Q: The target is the low molecular weight protein-tyrosine-phosphatase Etp from Escherichia coli O157:H7.

Target sequence: MAQLKFNSILVVCTGNICRSPIGERLLRKRLPGVKVKSAGVHGLVKHPADATAADVAANHGVSLEGHAGRKLTAEMARNYDLILAMESEHIAQVTAIAPEVRGKTMLFGQWLEQKEIPDPYRKSQDAFEHVYGMLERASQEWAKRLSR

Starting minibinder: MSKEKRRLYELAEEFTEKYEKEYGEDSARQFRTLLLKFVEGFDDDNVDEEEFLEFVDALFEVFYANQ

In silico complex, binder last:
Amino acid sequence: MAQLKFNSILVVCTGNICRSPIGERLLRKRLPGVKVKSAGVHGLVKHPADATAADVAANHGVSLEGHAGRKLTAEMARNYDLILAMESEHIAQVTAIAPEVRGKTMLFGQWLEQKEIPDPYRKSQDAFEHVYGMLERASQEWAKRLSR
Amino acid sequence: MSKEKRRLYELAEEFTEKYEKEYGEDSARQFRTLLLKFVEGFDDDNVDEEEFLEFVDALFEVFYANQ
Repeated sequence: MAQLKFNSILVVCTGNICRSPIGERLLRKRLPGVKVKSAGVHGLVKHPADATAADVAANHGVSLEGHAGRKLTAEMARNYDLILAMESEHIAQVTAIAPEVRGKTMLFGQWLEQKEIPDPYRKSQDAFEHVYGMLERASQEWAKRLSR
Repeated sequence: MSKEKRRLYELAEEFTEKYEKEYGEDSARQFRTLLLKFVEGFDDDNVDEEEFLEFVDALFEVFYANQ
């Protein structure tokens, strides 16, 4: 098992039912020694993953079963080595909740051409497929940098 | 420790000082910790300064975009 330099990552979106559950599972799969969890700045507490998000992920071999939404708290944010958010607005919101974590908060899509990962909520299955593809590529890029 | 890795630790301290002047001590501690963990991840015989600087630039880019 390769020596990992980070031990924990928190993936953040708005509701914690569409983007961050997928990002969590994809990143955890690629970084098996790392604790990867997710939350939402307006998280839908105990809600399962969005049905369309779950269907799209399942078609790619990724299960979102057992996901229960969580609302981001300052204590939660402090307990992770790295925080990865979907949009610049999320970074502002995370910083408002816990100003001290600004120094460890980055974009999930940082290494992509389009760095912000759009919200597919209430949009077509094609929109969810597009977002899934972005999340998958972003997780690959993070794994390259974090699993040396 | 290699000369190349020692240089990255020195750069991390310099960038942390710059970050602290802009964003304060508490956030700078988190920034410093993140950079030190990133540098620790390089093997002594496989240090990549360009990758480190890209990572630092990304951290500063995020902060400036959210000003």

A: All structures and outcomes here are computed predictions, untested by experiment.

Q: What does p.Ser27Lys do in the binder's second helix?

A: It is predicted to impair binding severely. Ser27 hydrogen-bonds to the backbone of target Gly103, whereas the lysine design cannot be placed reliably on the target. A long side chain may not fit here.

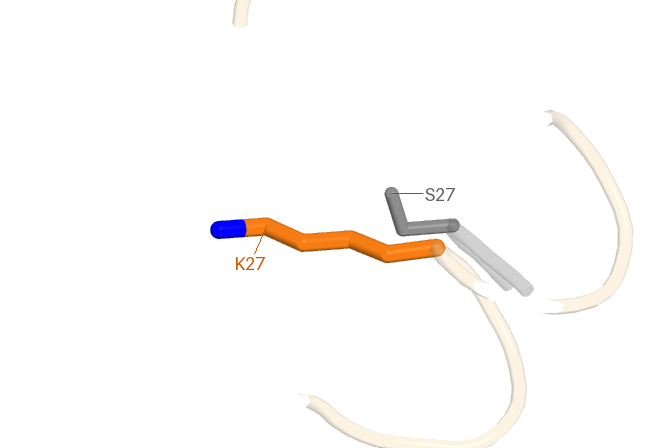
Close-up of p.Ser27Lys, old binder overlaid on the new pose, with the old side chain gray, the new orange, and no target residue (otherwise blue) near enough to draw. Here and below, any dashes link polar atoms that lie close in one sampled model; only those that persist from model to model count as bonds in the text.

Q: What about p.Tyr19Leu, p.Leu34Phe and p.Phe63Val, one in each helix?

A: Predicted binding is reduced. Leu19 cannot make tyrosine's hydrogen bond to the backbone of target Gly103. Phe34 keeps leucine's partners, while Val63 retains target Arg102 but loses Gly103. The blame cannot be assigned to any one substitution.

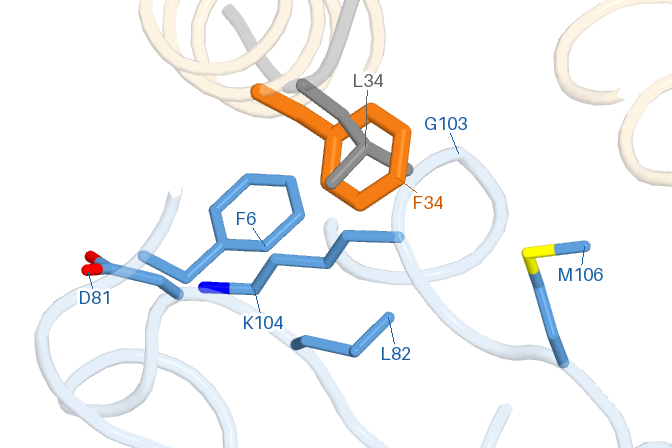
The p.Leu34Phe site with target Phe6, Leu82 and Lys104.

Q: And p.Gly41Tyr, at the end of helix 2?

A: This is a far poorer predicted binder. Gly41 only grazes target Lys5 and Arg148, and with tyrosine no dependable binding arrangement emerges. Perhaps the ring lacks room, or the helix end needs glycine's flexibility.

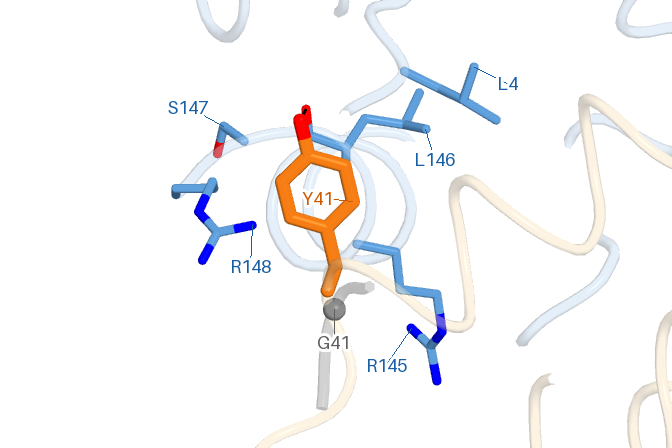
Overlay for p.Gly41Tyr, old binder on the new pose, near target Leu4, Arg145 and Arg148.

Q: How does p.Glu61Tyr fare in helix 3?

A: Predicted affinity is much lower. Glu61 forms a hydrogen bond with target Gln110 and a salt bridge with target Lys115. The tyrosine design has no convincing placement, possibly owing to the lost charge or added bulk.

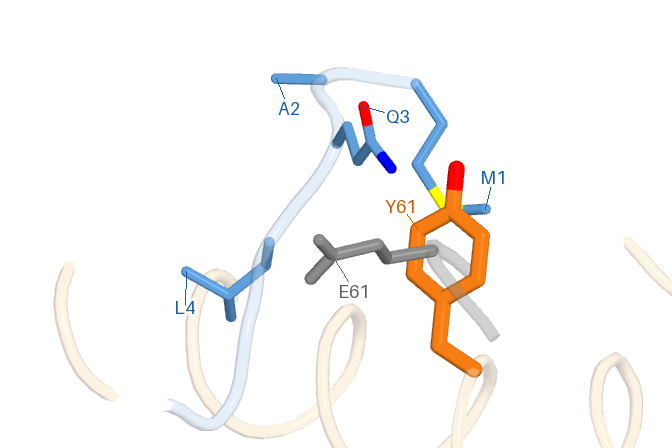
Overlay for p.Glu61Tyr, old binder on the new pose, with target Met1 through Leu4.

Q: What if helix 2 takes p.Ser27Ala, p.Thr33Met and p.Glu40Gly together?

A: Predicted binding is improved, and this design becomes the parent. Ala27 gives up serine's hydrogen bond and lightly brushes target Pro99, Glu100 and Gly103. Binder positions 33 and 40, previously without lasting contacts, now reach the target's N-terminus: Met33 grazes Leu4, and the Gly40 backbone hydrogen-bonds to Gln3. Binder Leu36 also settles against target Leu4. These gains may explain the result, but no substitution earns the credit alone.

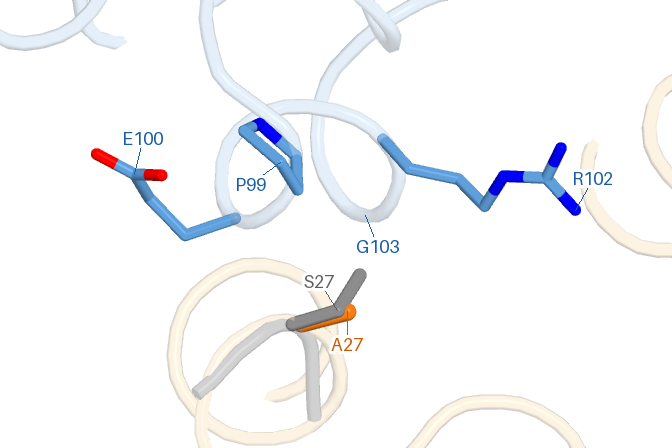
The p.Ser27Ala site beside target Pro99, Glu100 and Gly103.

Q: On that parent, what does p.Phe63Ser do in helix 3?

A: It gives a better predicted binder and is carried forward. Like phenylalanine, Ser63 lies against target Arg102, but its backbone also hydrogen-bonds to that residue. Nearby, binder Val62 gains target Met106, and binder Asn66 bonds to the backbone of target Ala92. Removing the ring may let this helix end sit more snugly.

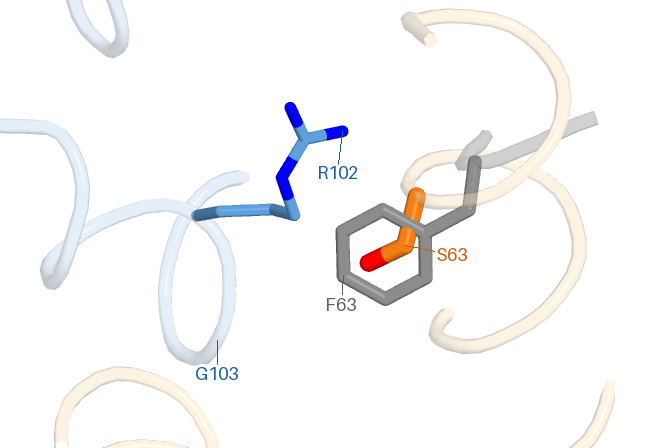
The p.Phe63Ser site with target Arg102 and Gly103.

Q: What follows from p.Gln30Thr in helix 2?

A: It is predicted to be highly damaging. Gln30 touches target Glu100 and Gly103 and hydrogen-bonds to target Lys104. With threonine the binder shifts, bringing this position against target Phe6, Asp81 and Leu82, while binder Leu34 loses target Leu82. Threonine's branching next to the backbone, often awkward in helices, may be responsible.

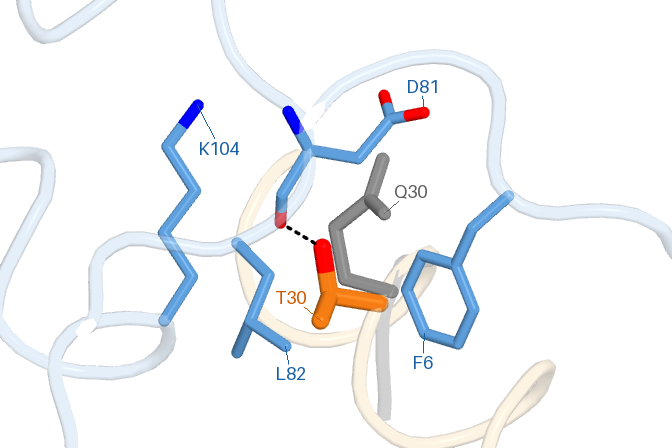
Overlay for p.Gln30Thr, old binder on the new pose, with target Phe6, Asp81, Leu82 and Lys104.

Q: And p.Leu34Trp, a turn further along?

A: Predicted binding is greatly reduced. Tryptophan keeps leucine's contacts with target Phe6, Leu82 and Lys104 and adds Met106, but binder Tyr19 loses its hydrogen bond, and binder Phe31 its contact, with target Gly103. The large ring seems to fit at its neighbours' expense.

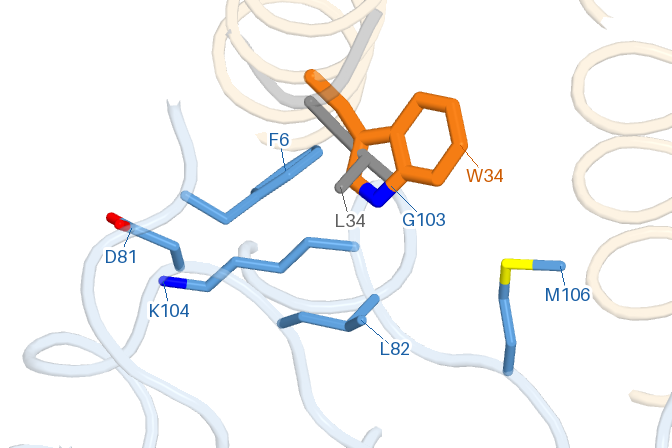
The p.Leu34Trp site among target Phe6, Leu82, Lys104 and Met106.

Q: What about p.Tyr19Thr in helix 1?

A: The result is a much poorer predicted binder. Tyr19 rests against target Gly103 and hydrogen-bonds to its backbone. Threonine makes no lasting contact and is probably too short to span the gap.

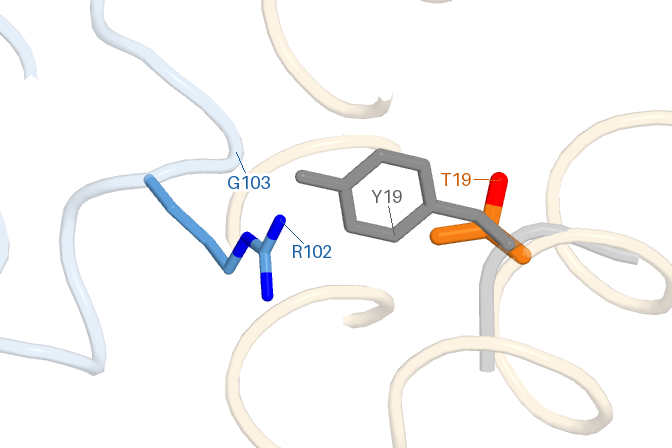
The p.Tyr19Thr site with target Arg102 and Gly103.

Q: How does p.Val62Asn fare in helix 3?

A: Predicted binding is essentially unchanged, so the parent stays. Asparagine keeps valine's contacts with target Ile91 and Met106 and adds hydrogen bonds to target Gln110 and the Leu107 backbone. These may merely repay the cost of taking an amide out of water.

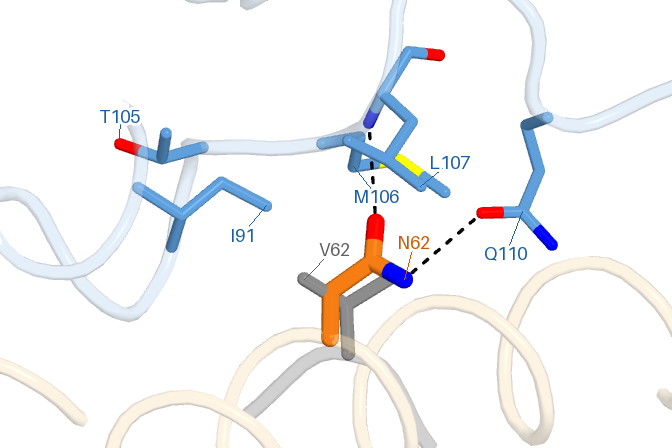
The p.Val62Asn site with target Ile91, Met106, Leu107 and Gln110.

Q: What does p.Gln30Ser do?

A: It is predicted to be tolerated, without gain, and is not kept. Serine trades glutamine's hydrogen bond with target Lys104 for bonds to the target backbone at Glu100 and Gly103, apparently an even exchange.

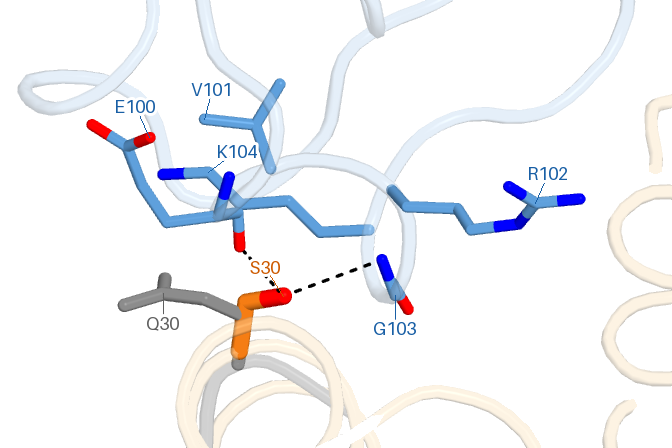
The p.Gln30Ser site along target Glu100 through Lys104.

Q: And p.Ala58Thr in helix 3?

A: Predicted affinity is about the same, and Ala58 stays. Threonine retains target Gln110 and Trp111 and reaches Met106, but binder Val62 loses that methionine, perhaps cancelling the gain.

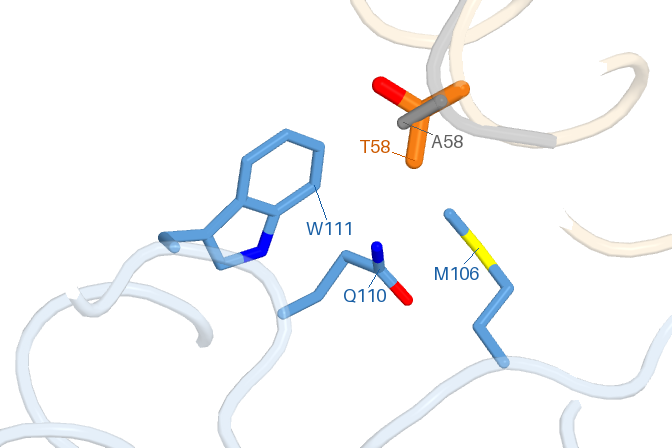
The p.Ala58Thr site with target Met106, Gln110 and Trp111.

Q: What happens with p.Ala27Ser, p.Gln30Ser and p.Ala58Phe combined?

A: They are predicted to impair binding greatly. Ser27 and Ser30 bond to the target backbone at Pro99 and Glu100, respectively, but Phe58 loses target Gln110, and binder Tyr19 loses its bond to target Gly103. Since p.Gln30Ser alone is tolerated, suspicion falls on the other substitutions or the combination.

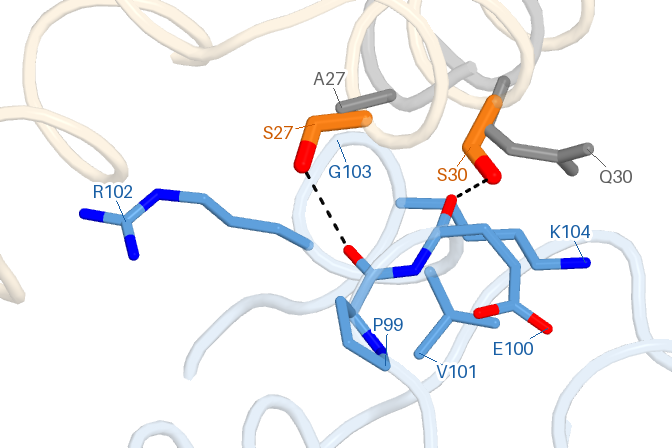
The p.Ala27Ser and p.Gln30Ser sites along target Pro99 through Lys104.

Q: What about p.Phe38Met in helix 2?

A: Predicted affinity is slightly lower. The ring sits against target Phe6, Arg145 and Leu146, whereas methionine meets only target Lys5. New salt bridges elsewhere apparently do not quite make up for the lost packing.

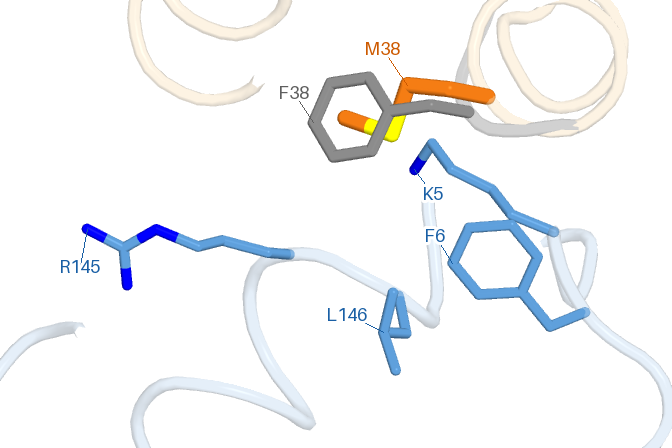
The p.Phe38Met site with target Lys5, Phe6, Arg145 and Leu146.

Q: And p.Tyr23Phe in helix 1?

A: It is predicted to be slightly advantageous and joins the parent. Either ring lies against target Arg102, so the hydroxyl appears dispensable. The contacts do not explain the gain.

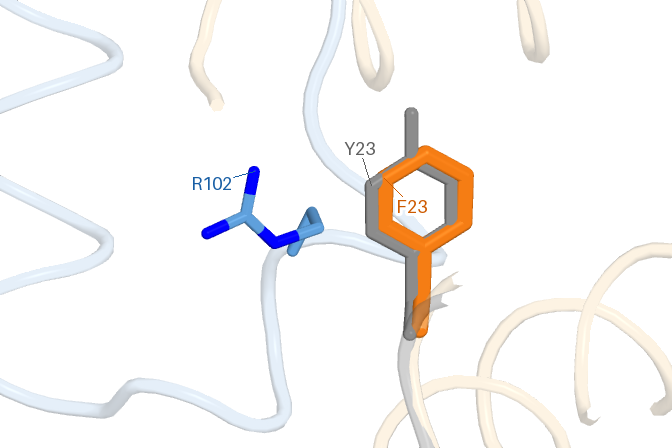
The p.Tyr23Phe site beside target Arg102.

Q: What does p.Ala65Lys do in helix 3?

A: It leaves predicted binding about unchanged and is not retained. Neither residue steadily touches the target, so the added charge presumably finds no partner there.

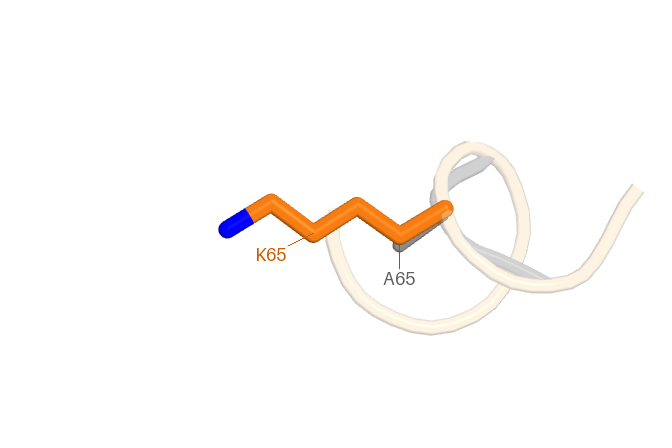
The p.Ala65Lys site, with no target residue near enough to draw.

Q: How does p.Gln30Arg fare?

A: It is predicted to be roughly neutral, so Gln30 remains. Arginine still lies along target Glu100, Gly103 and Lys104 but lacks the hydrogen bond to Lys104, suggesting that bond is not essential.

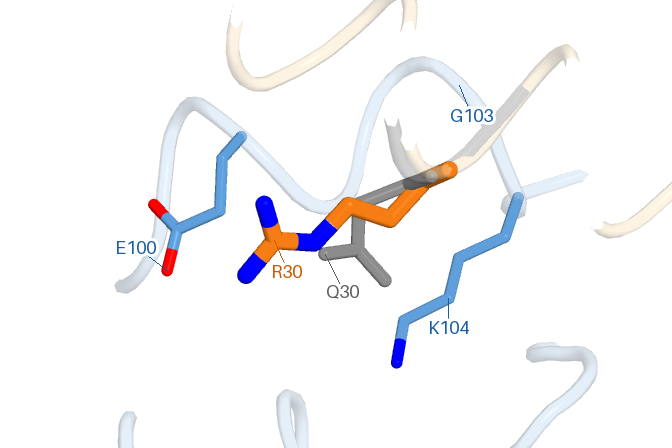
The p.Gln30Arg site with target Glu100, Gly103 and Lys104.

Q: And p.Ala27Asn?

A: This is a poorer predicted binder. Alanine simply touches target Glu100, while asparagine adds hydrogen bonds to the target backbone at Pro99, Arg102 and Gly103. However, binder Phe31 loses target Gly103 and binder Val62 loses target Ile91, so accommodating the larger residue may loosen the packing elsewhere.

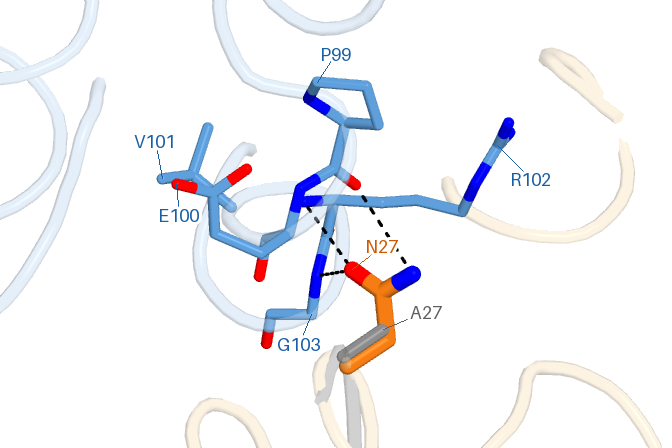
The p.Ala27Asn site along target Pro99 through Gly103.

Q: Which design is best overall?

A: The one carrying p.Tyr23Phe, p.Ser27Ala, p.Thr33Met, p.Glu40Gly and p.Phe63Ser. It is a far better predicted binder than the start, with a confidently modelled interface.

Its sequence: MSKEKRRLYELAEEFTEKYEKEFGEDAARQFRMLLLKFVGGFDDDNVDEEEFLEFVDALFEVSYANQ

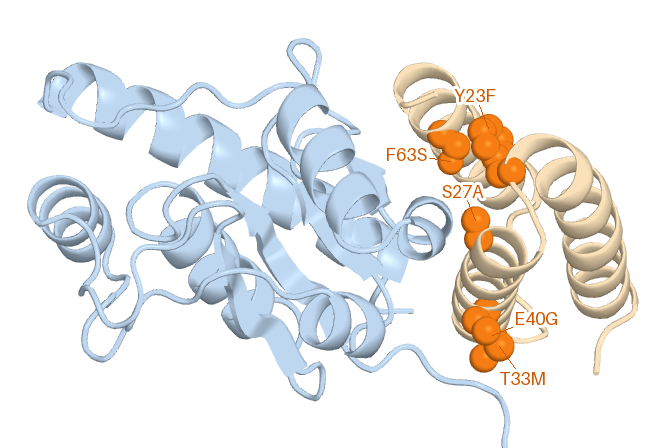
The whole final complex, target pale blue and binder pale orange, with side chains that differ from the start as orange spheres.

Q: What does this target want from a binder?

A: The predictions favor a close fit around target Glu100 to Lys104. On the binder, that means Tyr19 reaching the target backbone, a ring at 23, and small residues such as Ala27 and Ser63. Position 30 accepts glutamine, serine or arginine.

They also favor binder Leu34 against target Phe6 and Leu82, Glu61 near target Gln110 and, mildly, Phe38 by target Leu146. Binder position 58 takes alanine or threonine, and 62 valine or asparagine. Other modelled contacts are never varied: binder Phe55 and Leu59 cover target Met106, while binder Lys37, Glu51 and Glu54 pair with target Asp81, Arg148 and Arg145, respectively.

The predictions argue against threonine at binder position 19 or 30, lysine or asparagine at 27, tryptophan at 34, and tyrosine at 41 or 61. Extra bulk or hydrogen bonds seem to offer little when the surrounding fit suffers.